# Substitutions in a minibinder against a Bacteroidota peptidyl-prolyl cis-trans isomerase

The starting design is a 76-residue minibinder that sets an N-terminal loop and three helices against its target, a peptidyl-prolyl cis-trans isomerase from Bacteroidota. All structures and binding outcomes here are computed, not measured.

Target sequence: MIIAKDKVVSISYELKVNGELVDTAAAENPLEFLYGHGQLLQLFEDNLKGLAVGDSFEFMIPPKEGYGEVNDMAIVELPKDIFMVDGELQEDLLTIGNRLPMRDSEGNALDGTVVEVNESAVVMDFNHPLAGQDLFFTGNIVNVREASVEELSHGHVHGAGHAHEHKHENDNGGCGCGCH

Starting design: SAHIDLYPYFERQARRLAAQLPAGEFAAFEREMLERKAYLRAHRRELGEARFGMELLFADVVFIRALERRVEERRQ

This is the structural model for those sequences.
Amino acid sequence: MIIAKDKVVSISYELKVNGELVDTAAAENPLEFLYGHGQLLQLFEDNLKGLAVGDSFEFMIPPKEGYGEVNDMAIVELPKDIFMVDGELQEDLLTIGNRLPMRDSEGNALDGTVVEVNESAVVMDFNHPLAGQDLFFTGNIVNVREASVEELSHGHVHGAGHAHEHKHENDNGGCGCGCH
Amino acid sequence: SAHIDLYPYFERQARRLAAQLPAGEFAAFEREMLERKAYLRAHRRELGEARFGMELLFADVVFIRALERRVEERRQ
Repeated sequence: MIIAKDKVVSISYELKVNGELVDTAAAENPLEFLYGHGQLLQLFEDNLKGLAVGDSFEFMIPPKEGYGEVNDMAIVELPKDIFMVDGELQEDLLTIGNRLPMRDSEGNALDGTVVEVNESAVVMDFNHPLAGQDLFFTGNIVNVREASVEELSHGHVHGAGHAHEHKHENDNGGCGCGCH
Repeated sequence: SAHIDLYPYFERQARRLAAQLPAGEFAAFEREMLERKAYLRAHRRELGEARFGMELLFADVVFIRALERRVEERRQ
């Protein structure tokens, strides 16, 4: 059975960025998804087309096809006083590389990464963590099966419970929700 | 969960810059920003939550930078 639209596909994989492992799914707890329904990055699904159980894969996704290019407008210098709680600067929050939960001007949640701390200011980067990055995928096809009528009518896999299904699935390349 | 709010920062910058510009110039920049935000809200579902949040941030940053640039131009 080969990978095609309306198949449920299970894969093991590693994602590397700049030579570092940033995401993985082991064969014992694979990523399971409904193929051909926009649940993953389009170029990712394109590279799996026609593969079968036991096949391996290796490919790269450039930023334009991945999580986008870095947008400099999302890199913002903020005064340290916004990081004060009860008049006290929260210095443990200001470690380079920390991702901080923040709210925009309308109260919506977003995350920022601390990239620089100056005497009076903190530079925050609100881009997706993988923006501007080439995504190097390697892995194996673990299983391929027909989707059930129920899975096809709902547009998602039943019983897909491992944590990664979230999750580089956003509106530009995949589903933002799992079994719903 | 605890969140760090960006709106007090943008509010403070807007007030500071408004005091340095003619009311008509400030109002024009503010109208552009508010129109952009209205567009973003109307298309929120199509954009998705992550993209919507980033575009909303961009609207505020562009607004503040435009005001800062105009203030600096007037000093020269």

The binder's I4 and L6 form backbone hydrogen bonds with the target strand around R103, while their side chains meet a hydrophobic patch that includes L78, I82, F83 and M102. In helix 2, the binder's K37 and R41 make polar contacts with target loop residues S105 and E106. Helix 3 places L57 against the target's L110 and F126, and F58 against its M73.

Round 1. As a variant of the starting design, I4E is a weaker predicted binder. The loop isoleucine lies against the target's I82, F83, L100 and M102, whereas the glutamate variant has no reliable modelled placement. The likely cause is the cost of burying a charge among nonpolar side chains. I4 stays.

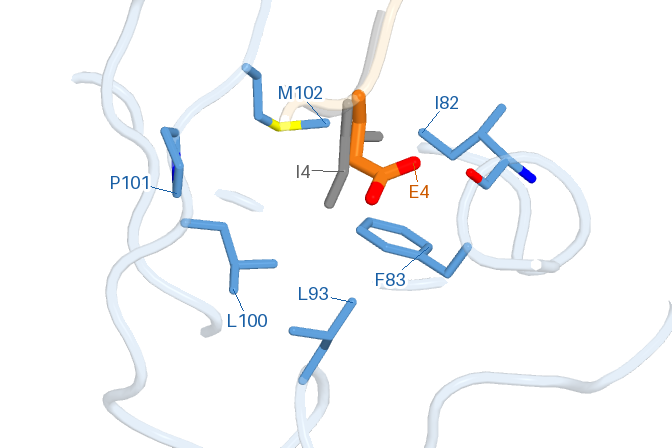
I4E near target I82, F83, L100 and M102, with the old side chain gray, the new one orange and target residues blue. In every panel, a dashed line is a polar contact in that particular model; some don't hold up in repeat predictions, and the text doesn't count them.

Round 2. Following L6M, predicted binding is essentially unaltered. At this helix 1 position, methionine keeps the backbone hydrogen bond to target R103 and the packing against L78, M102 and F126, though not against R103 and D104. It appears to serve the same hydrophobic role, and L6 stays.

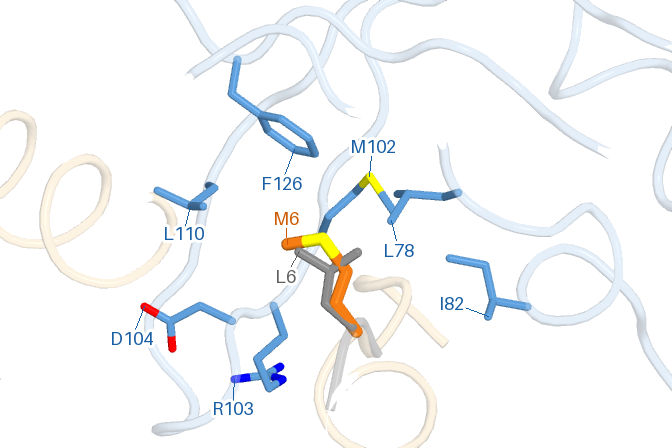
L6M beside target L78, M102, R103 and F126.

Round 3. The variant combining I4E and Y7S is predicted to underperform the starting design. It replaces both the hydrophobic loop residue and a tyrosine resting on target S105, and the complex cannot be modelled with confidence. I4E alone already has that effect, so the role of Y7S is unknown. Neither is kept.

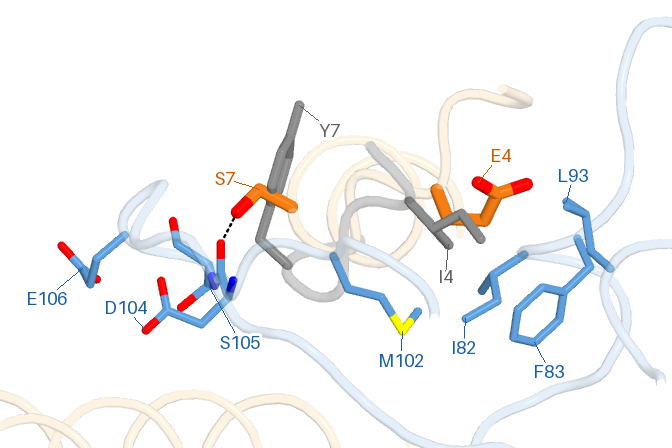
I4E and Y7S with target I82, F83, M102 and S105.

Round 4. Y7R gives a stronger predicted binder than the starting design. Where tyrosine in helix 1 contacts only target S105, arginine lies along S105 and E106 and hydrogen-bonds to the backbone of both. Its length and hydrogen-bond donors plausibly suit the carbonyls of this loop. The variant becomes the best design so far.

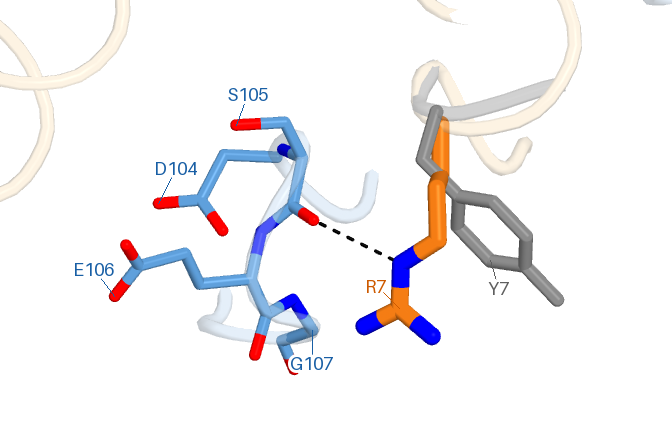
Y7R beside target D104, S105, E106 and G107.

Round 5. Following L57A, predicted binding is reduced. The helix 3 leucine contacts target L110 and F126, and with alanine the binder's placement becomes uncertain. A methyl group is probably too short to cover that surface, and L57 is retained.

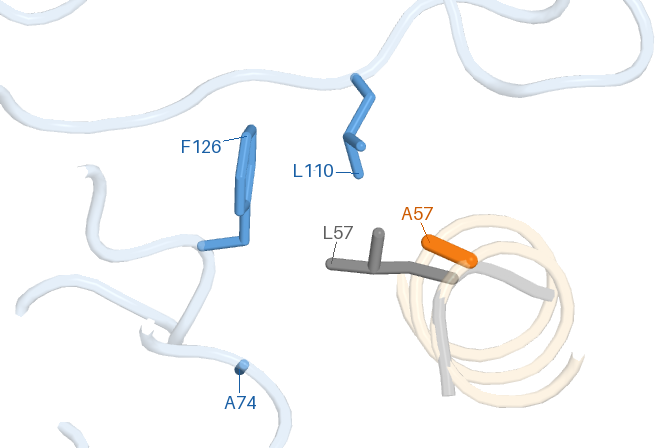
L57A, laid onto the earlier design's pose, with target A74, L110 and F126.

Round 6. In modelled binding, the K37I variant falls short of the best design so far. Lysine in helix 2 donates a hydrogen bond to target S105, which an isoleucine side chain cannot do, and no dependable binding mode emerges. This polar loop seems to need a polar partner, and K37 stays.

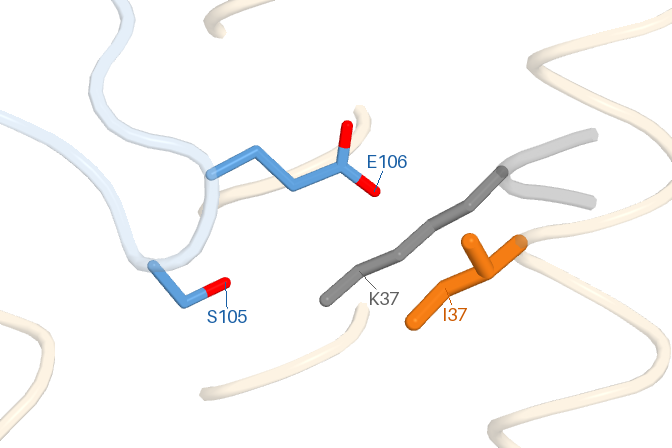
K37I opposite target S105 and E106.

Round 7. R7Y with G48L gives a far weaker predicted binder than the best design so far. The reversion removes the arginine that bonds to target S105 and E106, and the model finds no trustworthy arrangement. Binder G48 has no consistent target contact, but leucine might strain a loop that relies on glycine's flexibility. Both substitutions are dropped.

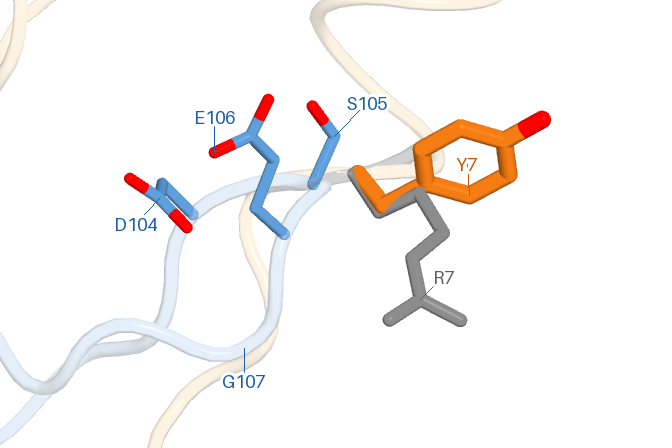
R7Y beside target D104, S105, E106 and G107.

Round 8. After Y9L, computed binding is reduced. Tyrosine in helix 1 covers target L78 and P79, while leucine touches P79 and I82. Binder L6 also loses its contact with target F126, and new helix 3 contacts with target A74 and V76 apparently do not compensate. The broad ring may fit this surface better, and Y9 stays.

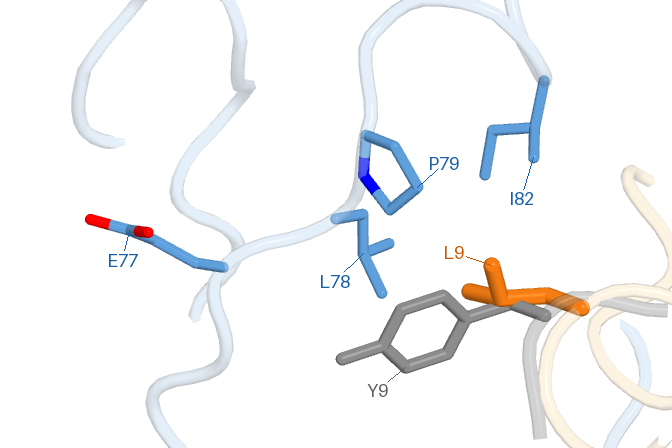
Y9L with target L78, P79 and I82.

Round 9. The variant carrying D5S and L56M is predicted to outperform the best design so far by a wide margin. Loop position 5 only grazes target R103 and D104 before and after, and position 56 in helix 3 stays against target E106. Elsewhere, binder K37 gains a salt bridge to E106 and binder F52 meets target N108, while I4 loses its backbone bond to target P101. Removing a negative charge near D104 may help, but the two substitutions cannot be credited separately. Both are carried forward.

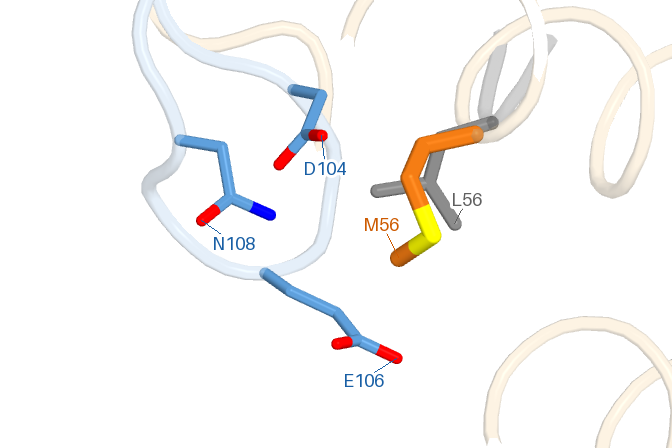
L56M near target D104, E106 and N108.

Round 10. As a variant of the best design so far, G53F is predicted to bind about equally well. Glycine in helix 3 just brushes target L110. Phenylalanine reaches target N108, but binder F52 loses its own contact there, suggesting an even exchange. G53 stays.

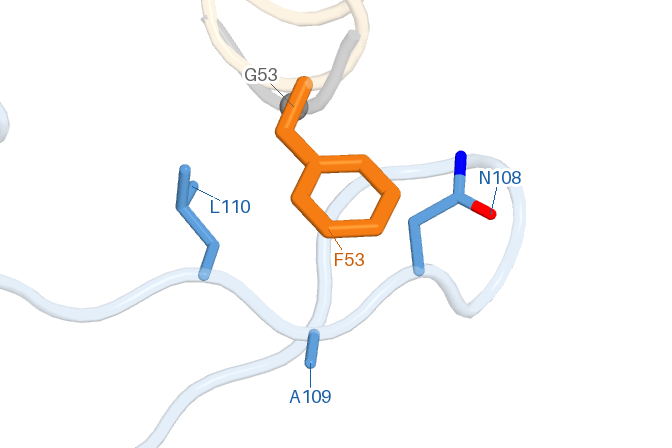
G53F beside target N108, A109 and L110.

Round 11. Following F52N, expected binding is about unchanged. Asparagine gives up the helix 3 contact with target N108 and finds no regular partner, while a few contacts form elsewhere. Packing against N108 therefore looks dispensable. The substitution is not adopted.

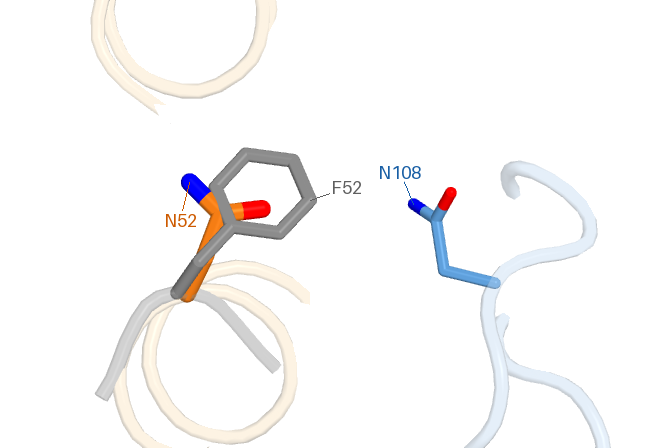
F52N with target N108.

Round 12. Predicted binding of the I4F variant parallels that of the best design so far. Phenylalanine preserves the backbone bond to target R103 and the contacts with I82, F83 and M102, and adds Q90, L93 and L100. The patch seems to accept a larger hydrophobic group without rewarding it, and I4 stays.

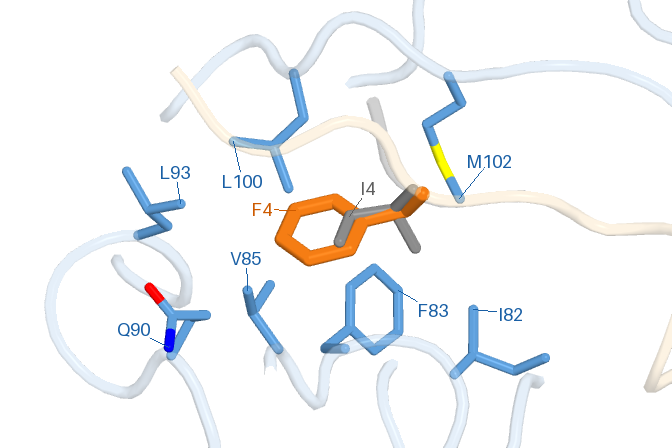
I4F among target I82, F83, Q90, L93, L100 and M102.

Round 13. Together, R12N and K37G make a much weaker predicted binder. Helix 1 loses the salt bridge from R12 to target D81, and helix 2 loses the bonds from K37 to target S105 and E106. Neither replacement maintains a target contact. The lost charge pairs probably matter, and glycine may also loosen the helix, but each substitution's share is unresolved. Neither is kept.

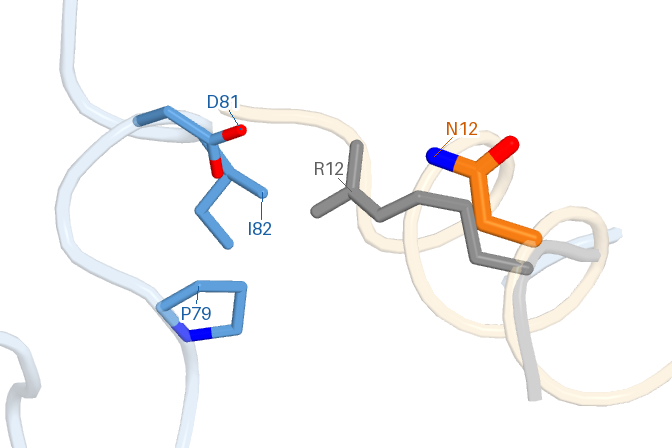
R12N near target P79, D81 and I82.

Round 14. Following S5Q and R65K, modelled binding is reduced. Glutamine settles against target R103, which serine only skims, and lysine in helix 3 loses arginine's marginal contacts with target D72, M73 and I75. Elsewhere, binder L6 leaves target F126 while I4 and Y9 each regain a contact. These mixed changes do not clearly explain the result. S5 and R65 remain.

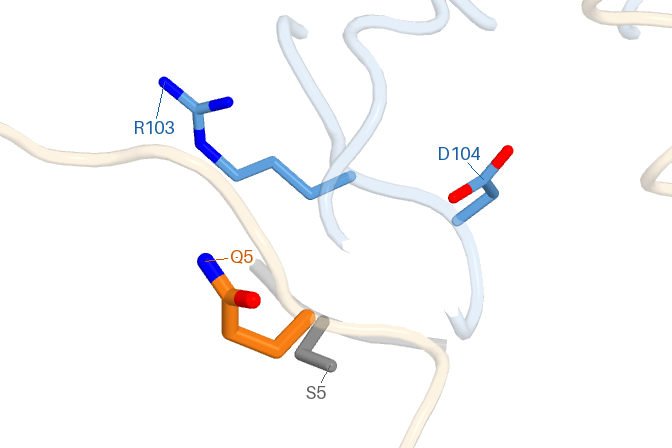
S5Q beside target R103 and D104.

Round 15. The variant with L6V and K37R roughly matches the best design so far in predicted binding. Valine keeps the backbone bond to target R103 but trades L78, M102 and F126 for L110. Arginine keeps the salt bridge to target E106 and loses the hydrogen bond to S105. The preserved interactions may be enough, although opposing effects could also cancel. The pair is not adopted.

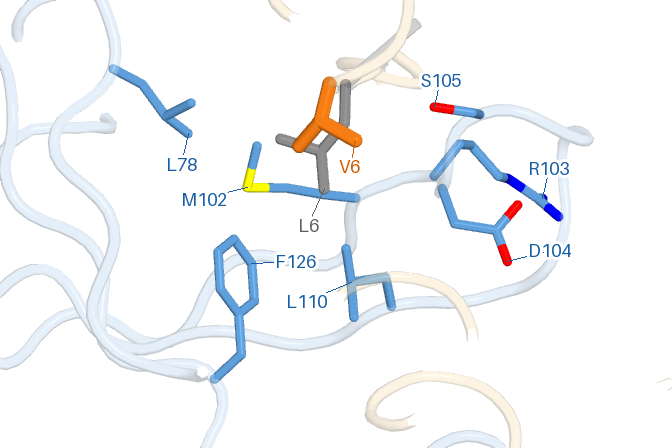
L6V with target L78, M102, R103, L110 and F126.

Round 16. F58V yields a stronger predicted binder than the best design so far. In helix 3, valine retains the contacts with target M73 and A74 but no longer reaches N71, and binder M54 now also meets A74. The smaller side chain may let the helix seat more comfortably. The substitution is kept.

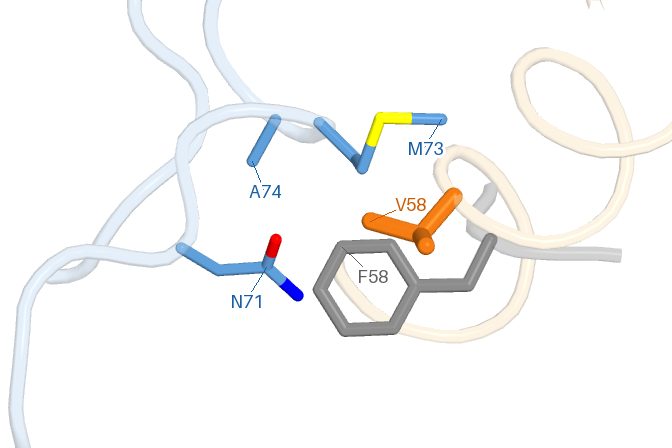
F58V beside target N71, M73 and A74.

The best design overall carries D5S, Y7R, L56M and F58V. It is predicted to bind far better than the starting design, and its interface is modelled with confidence. In that model, binder R7 rests on target S105 without the hydrogen bonds seen in round 4, so their role remains tentative.

Final design: SAHISLRPYFERQARRLAAQLPAGEFAAFEREMLERKAYLRAHRRELGEARFGMEMLVADVVFIRALERRVEERRQ

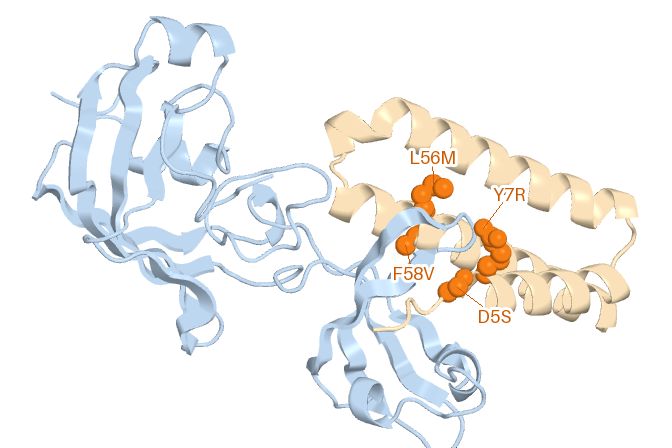
The whole final complex, with the target pale blue, the binder pale orange and side chains that differ from the start as orange spheres.

Against this target, the predictions favor hydrophobic anchors flanked by positive charges. Binder positions 4 and 6 pair their backbone with target R103 and suit nonpolar side chains: isoleucine or phenylalanine at 4, and leucine or methionine at 6. Tyrosine is preferred at 9, leucine at 57 and a compact valine at 58. Basic residues at 7, 37 and 41 face the target's S105–E106 loop, and R12 pairs with its D81. Serine at 5 and methionine at 56 are favored as a pair, while the changes tried at 52 and 53 matter little. The predictions disfavor a negative charge at 4, alanine at 57, leucine at 9 and removal of the basic side chains that meet the target's acidic and polar residues.